# Fitting a nanobody to the ribonuclease P protein component

This site on the ribonuclease P protein component poses a mixed chemical problem. Exposed aromatic rings lie along a helix and the neighboring strands, surrounded by arginines and lysines. A binder has to cover that nonpolar surface while accommodating long, flexible side chains with positively charged tips.

Target sequence: MHKKLRLRNRADFNRIYRFGKSFANRQLVVYWSNKPDIERFRLGVSASKKIGNAVVRNRMRRLLKEIVRLHEAEIRDHVDLILIVRSGAVGMEYKELEKSVLHVLRKASLLRASGR

Starting nanobody: QWQLVESGGGLVQAGGSLRLSCTASGFTISDAIIGWYRQTAGNEREWVAFILPFEIIMYADSVEGRFTISRDNAKNTVYLQMNSLKPEDTAVYYCAAKWHIPDGGSTSEYWGQGTPVTVSS

This is the structural model for those sequences.
């Protein structure tokens, strides 16, 4: 994941959780907030402690970062977003998780309108 | 009607401990993001900790390692265990709830009335 596209600041996570919007499917939750002063987007990823130990959580976070990296051009500009892995995602292969990521991003209107 | 009620504040000497409670009525606390905030006179409210419905927990740098947030779903209550208290922790502590709406909508944020904490040197 490109370093400038990452949320790292606890204050940014706090702002997005407190003032942002959210959508959930069975595998993921997305929180997002408009950020007009950034060129593209920034991504944070989190994993519930219920999904497993640190090894499992880190693997799931890496998968989400890779999926978003490969779909970077499809994500809208001027947004901060956080993806949270739920227990329903554990054990999913890459392609299933990818579909779930795109589903939650589409339902949250976080994909570019051209979609191509 | 939806309410949040904080309790457990008081006067304690530096190095001491307090446990704050935030009890919800009218909604299920485990469905909400619950945050603790604190405010000193003349200043903005400062975020202290979050607990999310999915048990993602975050702390402000100033309290990490000393404070612990937890949730008891049976009692519909969130706790803030405050250890190794310092005079700079003196503030009115508030809990706030924001819950997820399954269809992607935003929701209102509800606040308790606050519970004062004084840490004497």
């Amino acid at each position: 994941m490109h370093k400038k596209l990452r949320l790292r600041n606890r204050a940014d996570f706090n702002r997005i959780y407190r003032f942002g919007k959210s959508f959930a499917n069975r595998q993921l939750v997305v929180y997002w907030s408009n950020k007009p002063d950034i060129e593209r987007f920034r991504l944070g990823v989190s994993a519930s402690k219920k999904i497993g130990n640190a090894v499992v959580r880190n693997r799931m976070r890496r998968l989400l970062k890779e999926i978003v990296r490969l779909h970077e051009a499809e994500i809208r500009d001027h947004v901060d977003l956080i993806l949270i892995v739920r227990s329903g995602a554990v054990g999913m292969e890459y392609k299933e998780l990818e579909k779930s990521v795109l589903h939650v991003l589409r339902k949250a209107s976080l994909l570019r309108a051209s979609g191509r | 009607q939806w309410q949040l009620v904080e309790s457990g504040g008081g006067l304690v000497q530096a190095g001491g401990s307090l446990r704050l409670s935030c009890t919800a009525s009218g909604f299920t606390i485990s469905d909400a993001i619950i945050g603790w905030y604190r405010q000193t006179a003349g200043n903005e409210r400062e975020w202290v900790a979050f607990i999310l419905p999915f048990e993602i927990i975050m702390y402000a740098d100033s309290v990490e390692g000393r404070f612990t947030i937890s949730r008891d779903n049976a009692k519909n209550t969130v706790y803030l265990q405050m250890n190794s208290l310092k005079p700079e922790d003196t503030a009115v502590y508030y809990c706030a709830a924001k819950w997820h709406i399954p269809d992607g909508g935003s929701t209102s944020e509800y606040w308790g009335q606050g519970t004062p904490v004084t840490v004497s040197s």

Numbering is sequential along each chain, with no antibody scheme applied. Structures and substitution effects alike come from computation, and none has been measured.

At the start, the nanobody's CDR1 and CDR2 gather around target Tyr17, CDR3 meets target Arg18 and Ser22, and two framework carboxylates pair with target Arg10.

## 1. Phe54Tyr, Lys98Leu and Thr107Val

With Phe54Tyr, Lys98Leu and Thr107Val, the nanobody is predicted to bind much more tightly and becomes the current lead. In CDR2, Tyr54 keeps the phenylalanine's contacts with target Val29 and Arg86 and adds target Tyr31. In CDR3, Leu98 gives up a hydrogen bond to the backbone of target Arg18 but still lies against that residue. Val107 reaches target Arg18 and Phe19, where threonine had no consistent partner.

Wider nonpolar contact and the removal of a positive charge beside an arginine could both help, though the three substitutions cannot be credited separately.

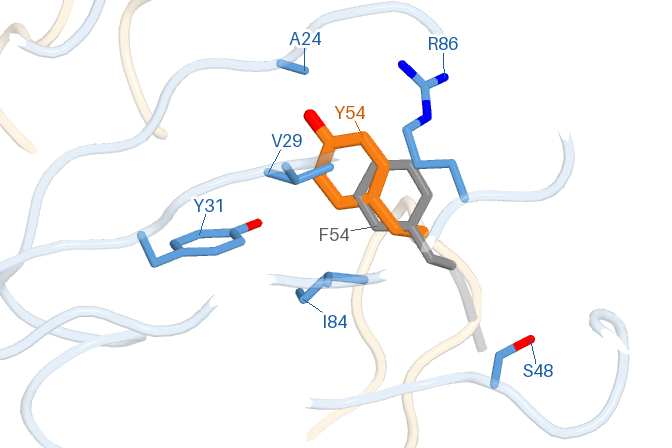
Phe54Tyr, with the old side chain in gray, the new one in orange, and target residues including Val29, Tyr31 and Arg86 in blue. Throughout, dashed lines are the polar contacts of just the one model drawn; the text counts only contacts that most of the models share.

## 2. His100Arg

His100Arg underperforms the current lead in silico by a wide margin and is dropped. This CDR3 histidine hydrogen-bonds to the target backbone at Tyr17 and Gly20 while resting against target Lys21, Ser22 and Tyr31. Arginine bonds to the backbone of target Arg18 and Gly20 and loses that packing. Binder Ile33, Tyr37 and Trp47 also lose contacts, suggesting that here the longer side chain disturbs the wider fit.

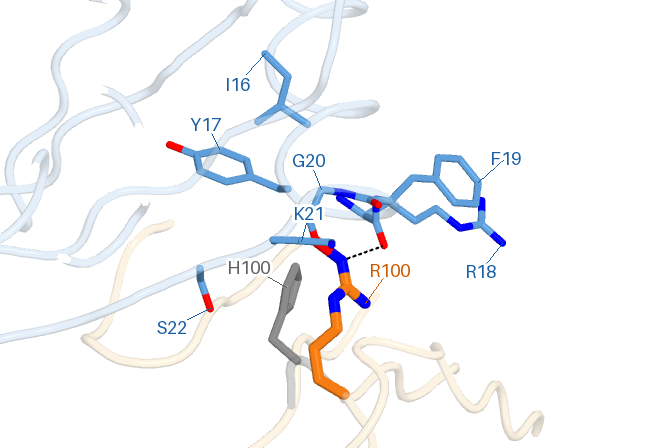
His100Arg beside the target segment from Ile16 to Ser22.

## 3. Ile33Leu, Ile56Gly and Tyr59Ile

Combining Ile33Leu, Ile56Gly and Tyr59Ile gives a far poorer predicted binder, with no reliable placement on the target. In the current lead, Ile33 touches target Tyr17 and Tyr31, Ile56 covers target Ser46, Ala47, Ser48 and Ile84, and the Tyr59 backbone bonds to target Arg10. Glycine removes the Ile56 side chain and loosens CDR2, a plausible cost, although either companion may contribute.

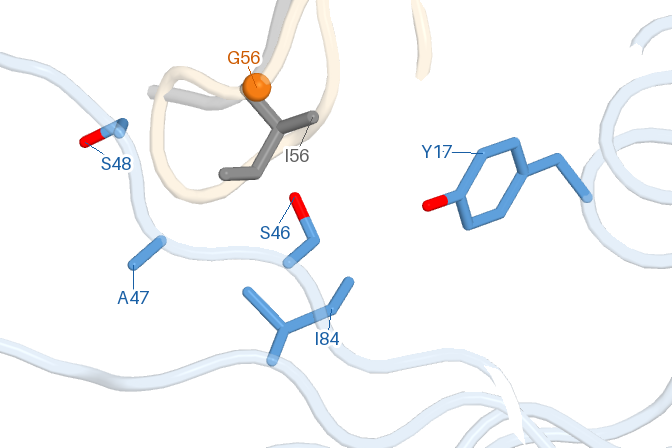
Ile56Gly with target Tyr17, Ser46, Ala47, Ser48 and Ile84.

## 4. Asp103Asn

Asp103Asn is computed to be favorable and is carried forward. The CDR3 aspartate only grazes target Ser22 and Phe23, whereas asparagine settles against Phe23. The two side chains are similar in size, so the likely explanation is that a neutral amide sheds water more easily than a carboxylate when approaching an aromatic ring.

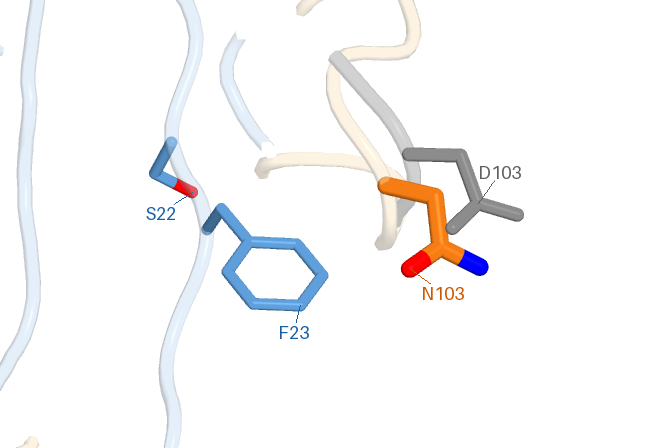
Asp103Asn next to target Ser22 and Phe23.

## 5. Leu52Lys, Tyr59Glu and His100Met

Together, Leu52Lys, Tyr59Glu and His100Met are predicted to be severely damaging, and the current lead stands. No trustworthy complex emerges, leaving only the old contacts to reason from. Lysine puts a charge where binder Leu52 sits against target Tyr17 and Tyr31, and methionine cannot reproduce the hydrogen bonds of binder His100. Binder position 59 engages target Arg10 through its backbone, so its role is harder to judge.

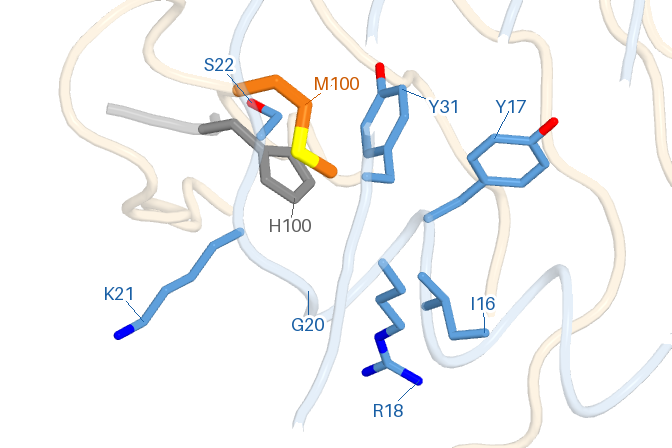
His100Met among target residues including Tyr17, Gly20, Ser22 and Tyr31.

## 6. Leu98Ile

The Leu98Ile design outperforms the current lead in silico and replaces it. Both isomers lie against target Arg18, while elsewhere binder Asp61 gains packing against target Arg10. Branching closer to the backbone may adjust how CDR3 sits, but the local contacts do not explain the gain.

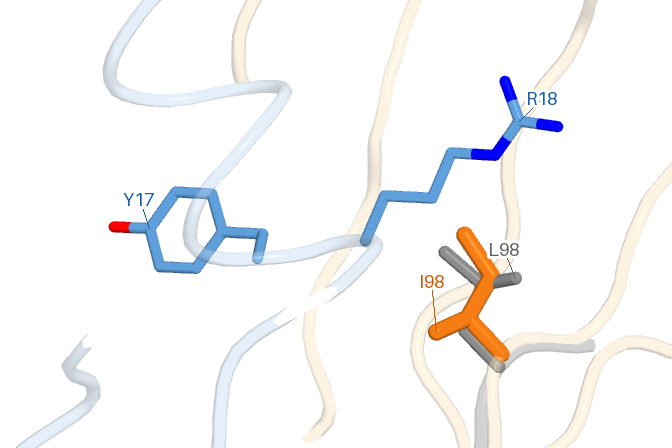
Leu98Ile beside target Tyr17 and Arg18.

## 7. Phe50Tyr, His100Thr and Glu109Gln

A design carrying Phe50Tyr, His100Thr and Glu109Gln is predicted to bind far more weakly and is set aside. Its position on the target is uncertain. Binder Phe50, previously against target Asn14 and Tyr17, acquires a hydroxyl, threonine probably cannot span the histidine's contacts, and glutamine cannot retain the salt bridge to target Arg18. The comparison does not separate these effects.

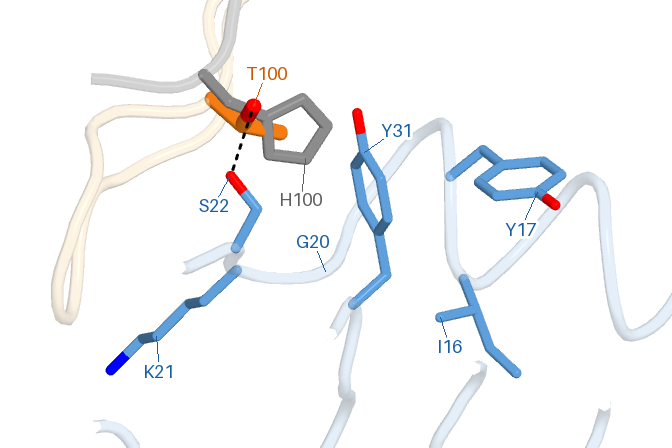
His100Thr with target residues including Tyr17, Gly20, Lys21 and Tyr31.

## 8. Glu109Thr

Glu109Thr is predicted to be tolerated, coming out about level with the current lead, which keeps its glutamate. Threonine loses the salt bridge and scarcely reaches target Arg18. Other contacts rearrange: binder Val107 picks up that arginine, for example, while binder Tyr37 leaves it and hydrogen-bonds to target Asn14. The ion pair seems dispensable, perhaps because such adjustments compensate.

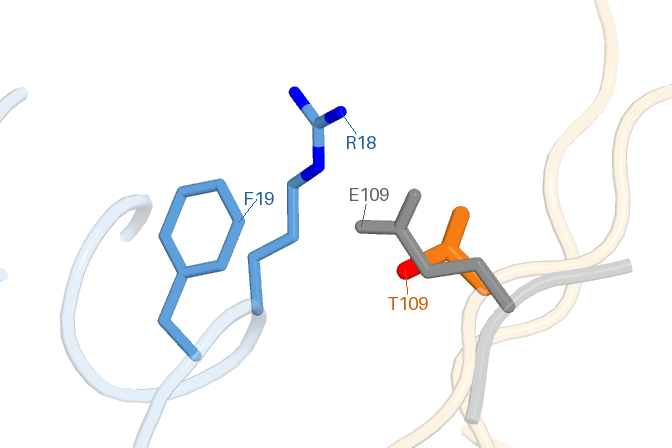
Glu109Thr near target Arg18 and Phe19.

## 9. Ile33Val, Met58Ile and His100Asn

The combination of Ile33Val, Met58Ile and His100Asn is computed to be strongly unfavorable and is not kept. Binder Val33 only brushes target Tyr17. Binder Ile58 retains that tyrosine but lacks methionine's reach to target Arg10 and Phe13, and binder Asn100 keeps only the bond to the backbone of target Gly20. The nanobody shifts and finds other contacts, which apparently fail to make up for the shorter reach of these side chains.

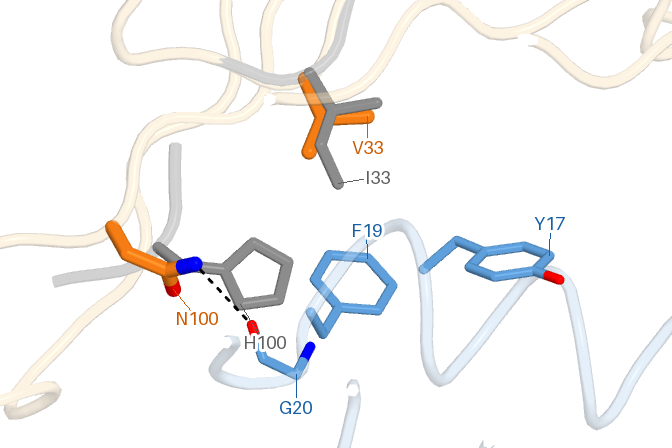
His100Asn and Ile33Val near target Tyr17, Phe19 and Gly20, with the old binder superimposed on the new pose.

## 10. Tyr59Asp, His100Trp and Val107Leu

Introducing Tyr59Asp, His100Trp and Val107Leu yields a much poorer predicted binder, so the current lead stays. With no dependable pose, the cause is uncertain. Tryptophan may be too bulky for the histidine's place beside target Tyr17 and Gly20, but the substitutions also alter the residues facing target Arg10 and Phe19.

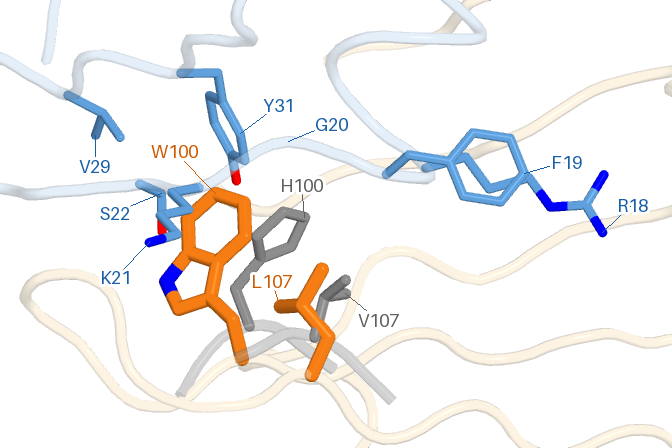
His100Trp and Val107Leu, overlaid on the earlier design's pose, with target residues including Phe19, Gly20 and Tyr31.

## 11. His100Arg

His100Arg, now in a nanobody containing Ile98 and Asn103, is computed to be roughly neutral, and histidine is retained. This time arginine preserves the bonds to the backbone of target Tyr17 and Gly20 and the contact with target Tyr31, though not those with Lys21 and Ser22. The contrast with design 2 suggests that this bonding geometry matters, and that nearby CDR3 residues influence whether arginine can adopt it.

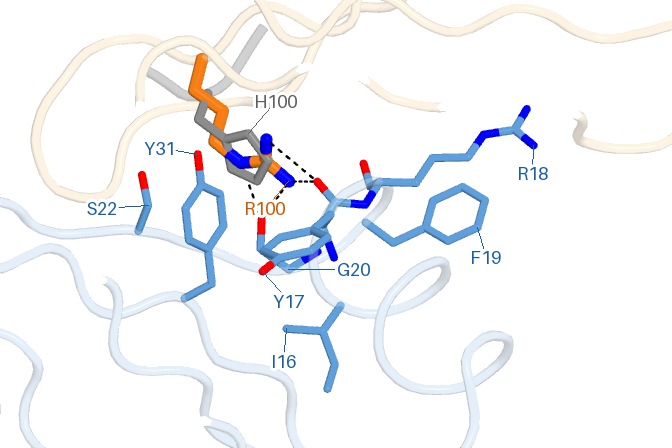
His100Arg with target residues including Tyr17, Gly20 and Tyr31.

## 12. Leu52Val, His100Ala and Gly105Leu

With Leu52Val, His100Ala and Gly105Leu, the design underperforms badly in silico and is discarded. Binder Val52 still meets target Tyr17 and Tyr31, and Leu105 finds no stable partner where glycine skimmed target Lys21. The clearest loss is at binder Ala100, which lacks the histidine's hydrogen bonds and only grazes target Ser22. Replacing a loop glycine could also strain CDR3.

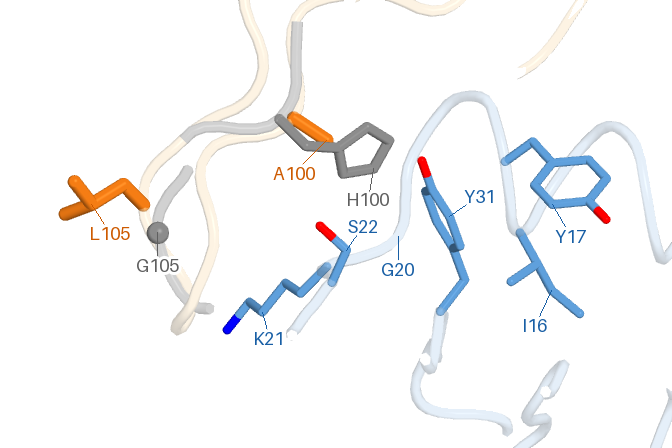
His100Ala and Gly105Leu with target residues including Tyr17, Gly20, Lys21 and Ser22.

## 13. Met58Val

The Met58Val design is predicted to bind more weakly, so methionine remains. Its long, flexible side chain extends from CDR2 across target Arg10, Phe13 and Tyr17, on successive helical turns. Valine makes only glancing contact with Arg10 and Tyr17 and misses Phe13, suggesting that this position needs length as well as hydrophobicity.

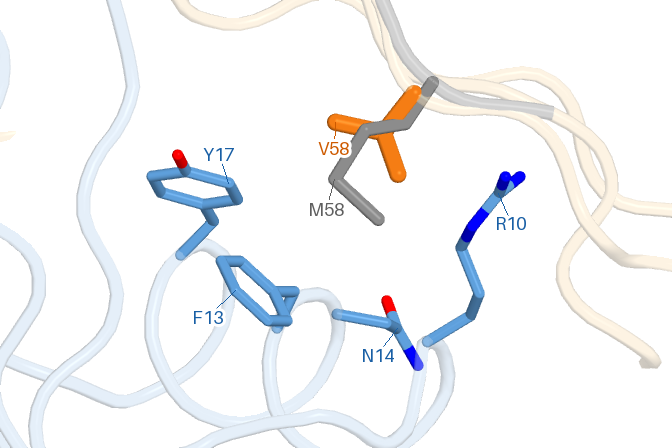
Met58Val facing target Arg10, Phe13, Asn14 and Tyr17.

## 14. Phe50Gln

Phe50Gln alone is predicted to be highly damaging and is rejected. In the current lead, this CDR2 ring lies against target Asn14 and Tyr17, and without it the nanobody cannot be placed with confidence. A flexible, polar amide probably fails to replace the broad nonpolar surface that phenylalanine offers the helix.

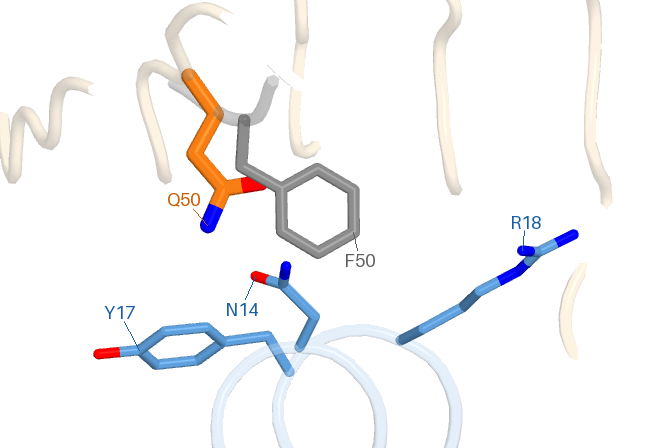
Phe50Gln opposite target Asn14, Tyr17 and Arg18.

## 15. Ile98Glu

Ile98Glu is computed to be very unfavorable, and isoleucine stays. Since binder Ile98 rests against target Arg18, glutamate might seem to offer a salt bridge, yet no convincing complex forms. Lysine, leucine and isoleucine can all present a substantial hydrocarbon surface here. Glutamate offers less, and may bury a carboxylate where it cannot pair well with the arginine's tip.

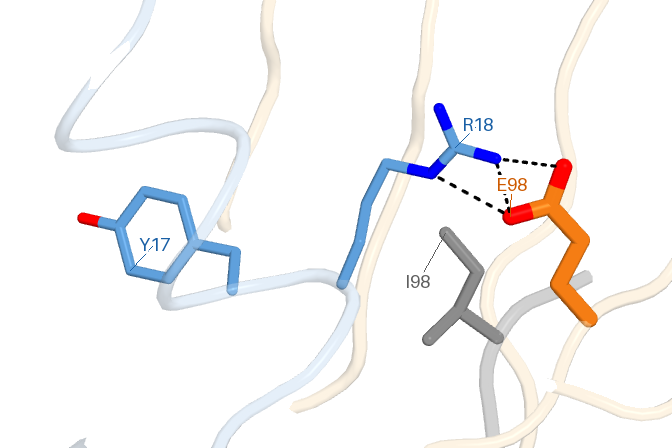
Ile98Glu beside target Tyr17 and Arg18.

## 16. Ile33Arg, Tyr54Ile and Met58Gly

Ile33Arg, Tyr54Ile and Met58Gly make a far poorer predicted binder, and none is adopted. Binder Arg33 hydrogen-bonds to the backbone of target Tyr17 and Gly20 but gives up target Tyr31. Binder Ile54 keeps only target Ile84 of the tyrosine's partners, and Gly58 abandons methionine's contacts along the helix. The pose shifts, and the new hydrogen bonds appear insufficient to repay the lost packing.

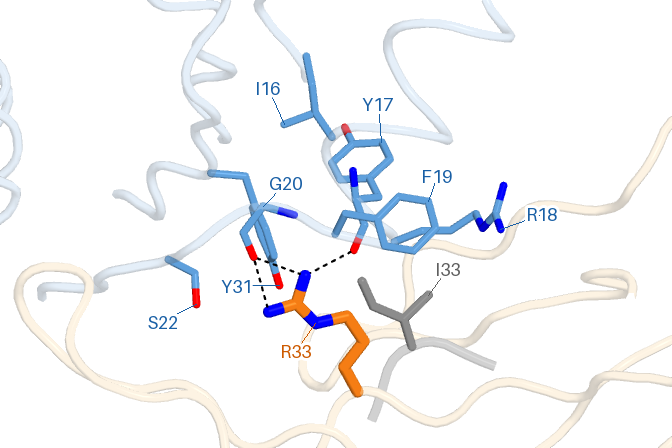
Ile33Arg with target residues including Tyr17, Arg18, Gly20 and Tyr31.

## 17. Ile33Val, Glu55Asp and Gly104Thr

The design with Ile33Val, Glu55Asp and Gly104Thr is predicted to bind much more weakly, leaving the current lead in place. Binder Asp55 preserves the salt bridge to target Lys50. However, binder Val33 hardly reaches target Tyr17 and Tyr31, and Thr104 loses glycine's backbone-to-backbone hydrogen bond with target Ser22. These two losses are the likelier causes, although neither is tested alone.

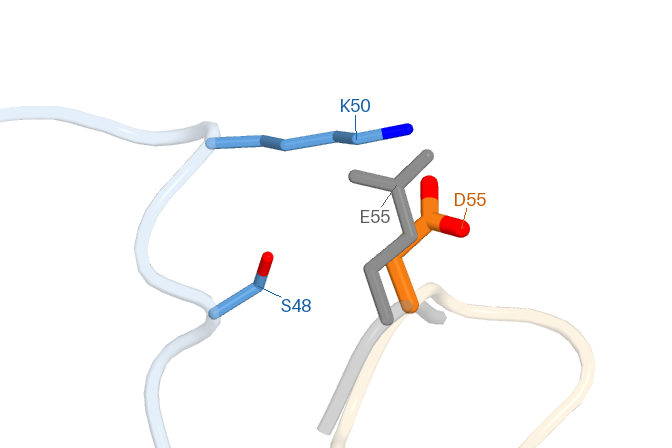
Glu55Asp near target Ser48 and Lys50.

## The resulting nanobody

The best design is design 6, which carries Phe54Tyr, Lys98Ile, Asp103Asn and Thr107Val relative to the start. It is predicted to bind far more tightly than the starting nanobody, and its interface is modelled with confidence.

Final sequence: QWQLVESGGGLVQAGGSLRLSCTASGFTISDAIIGWYRQTAGNEREWVAFILPYEIIMYADSVEGRFTISRDNAKNTVYLQMNSLKPEDTAVYYCAAIWHIPNGGSVSEYWGQGTPVTVSS

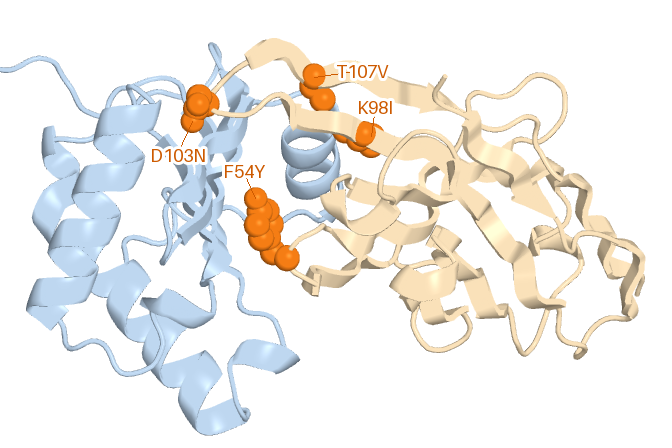
The whole final complex, with the target in pale blue, the binder in pale orange and the side chains that differ from the start as orange spheres.

## What this target wants from a binder

The predictions favor a nonpolar core around target Tyr17 and Tyr31, supplied by binder Ile33, Phe50, Leu52, Tyr54 and Met58, with Ile56 covering the adjacent surface. Single substitutions support an aromatic ring at position 50 and a long hydrophobic side chain at 58. Evidence for the others comes from combined changes.

In CDR3, they favor isoleucine at 98 against target Arg18 and a neutral amide at 103 against target Phe23. Binder position 100 appears to need hydrogen bonds to the backbone of target Tyr17 and Gly20, which histidine supplies in the improved designs and arginine manages in only one of two backgrounds. Binder Gly104 and Val107 are reasonable to keep, on less direct evidence.

Binder Glu55 pairs with target Lys50, and binder Asp61 and Glu64 with target Arg10, but the salt bridge from binder Glu109 can go at little computed cost. Despite the site's positive charge, the predictions argue against carboxylates at binder positions 98 and 103, and against shortening the core side chains or making them strongly polar.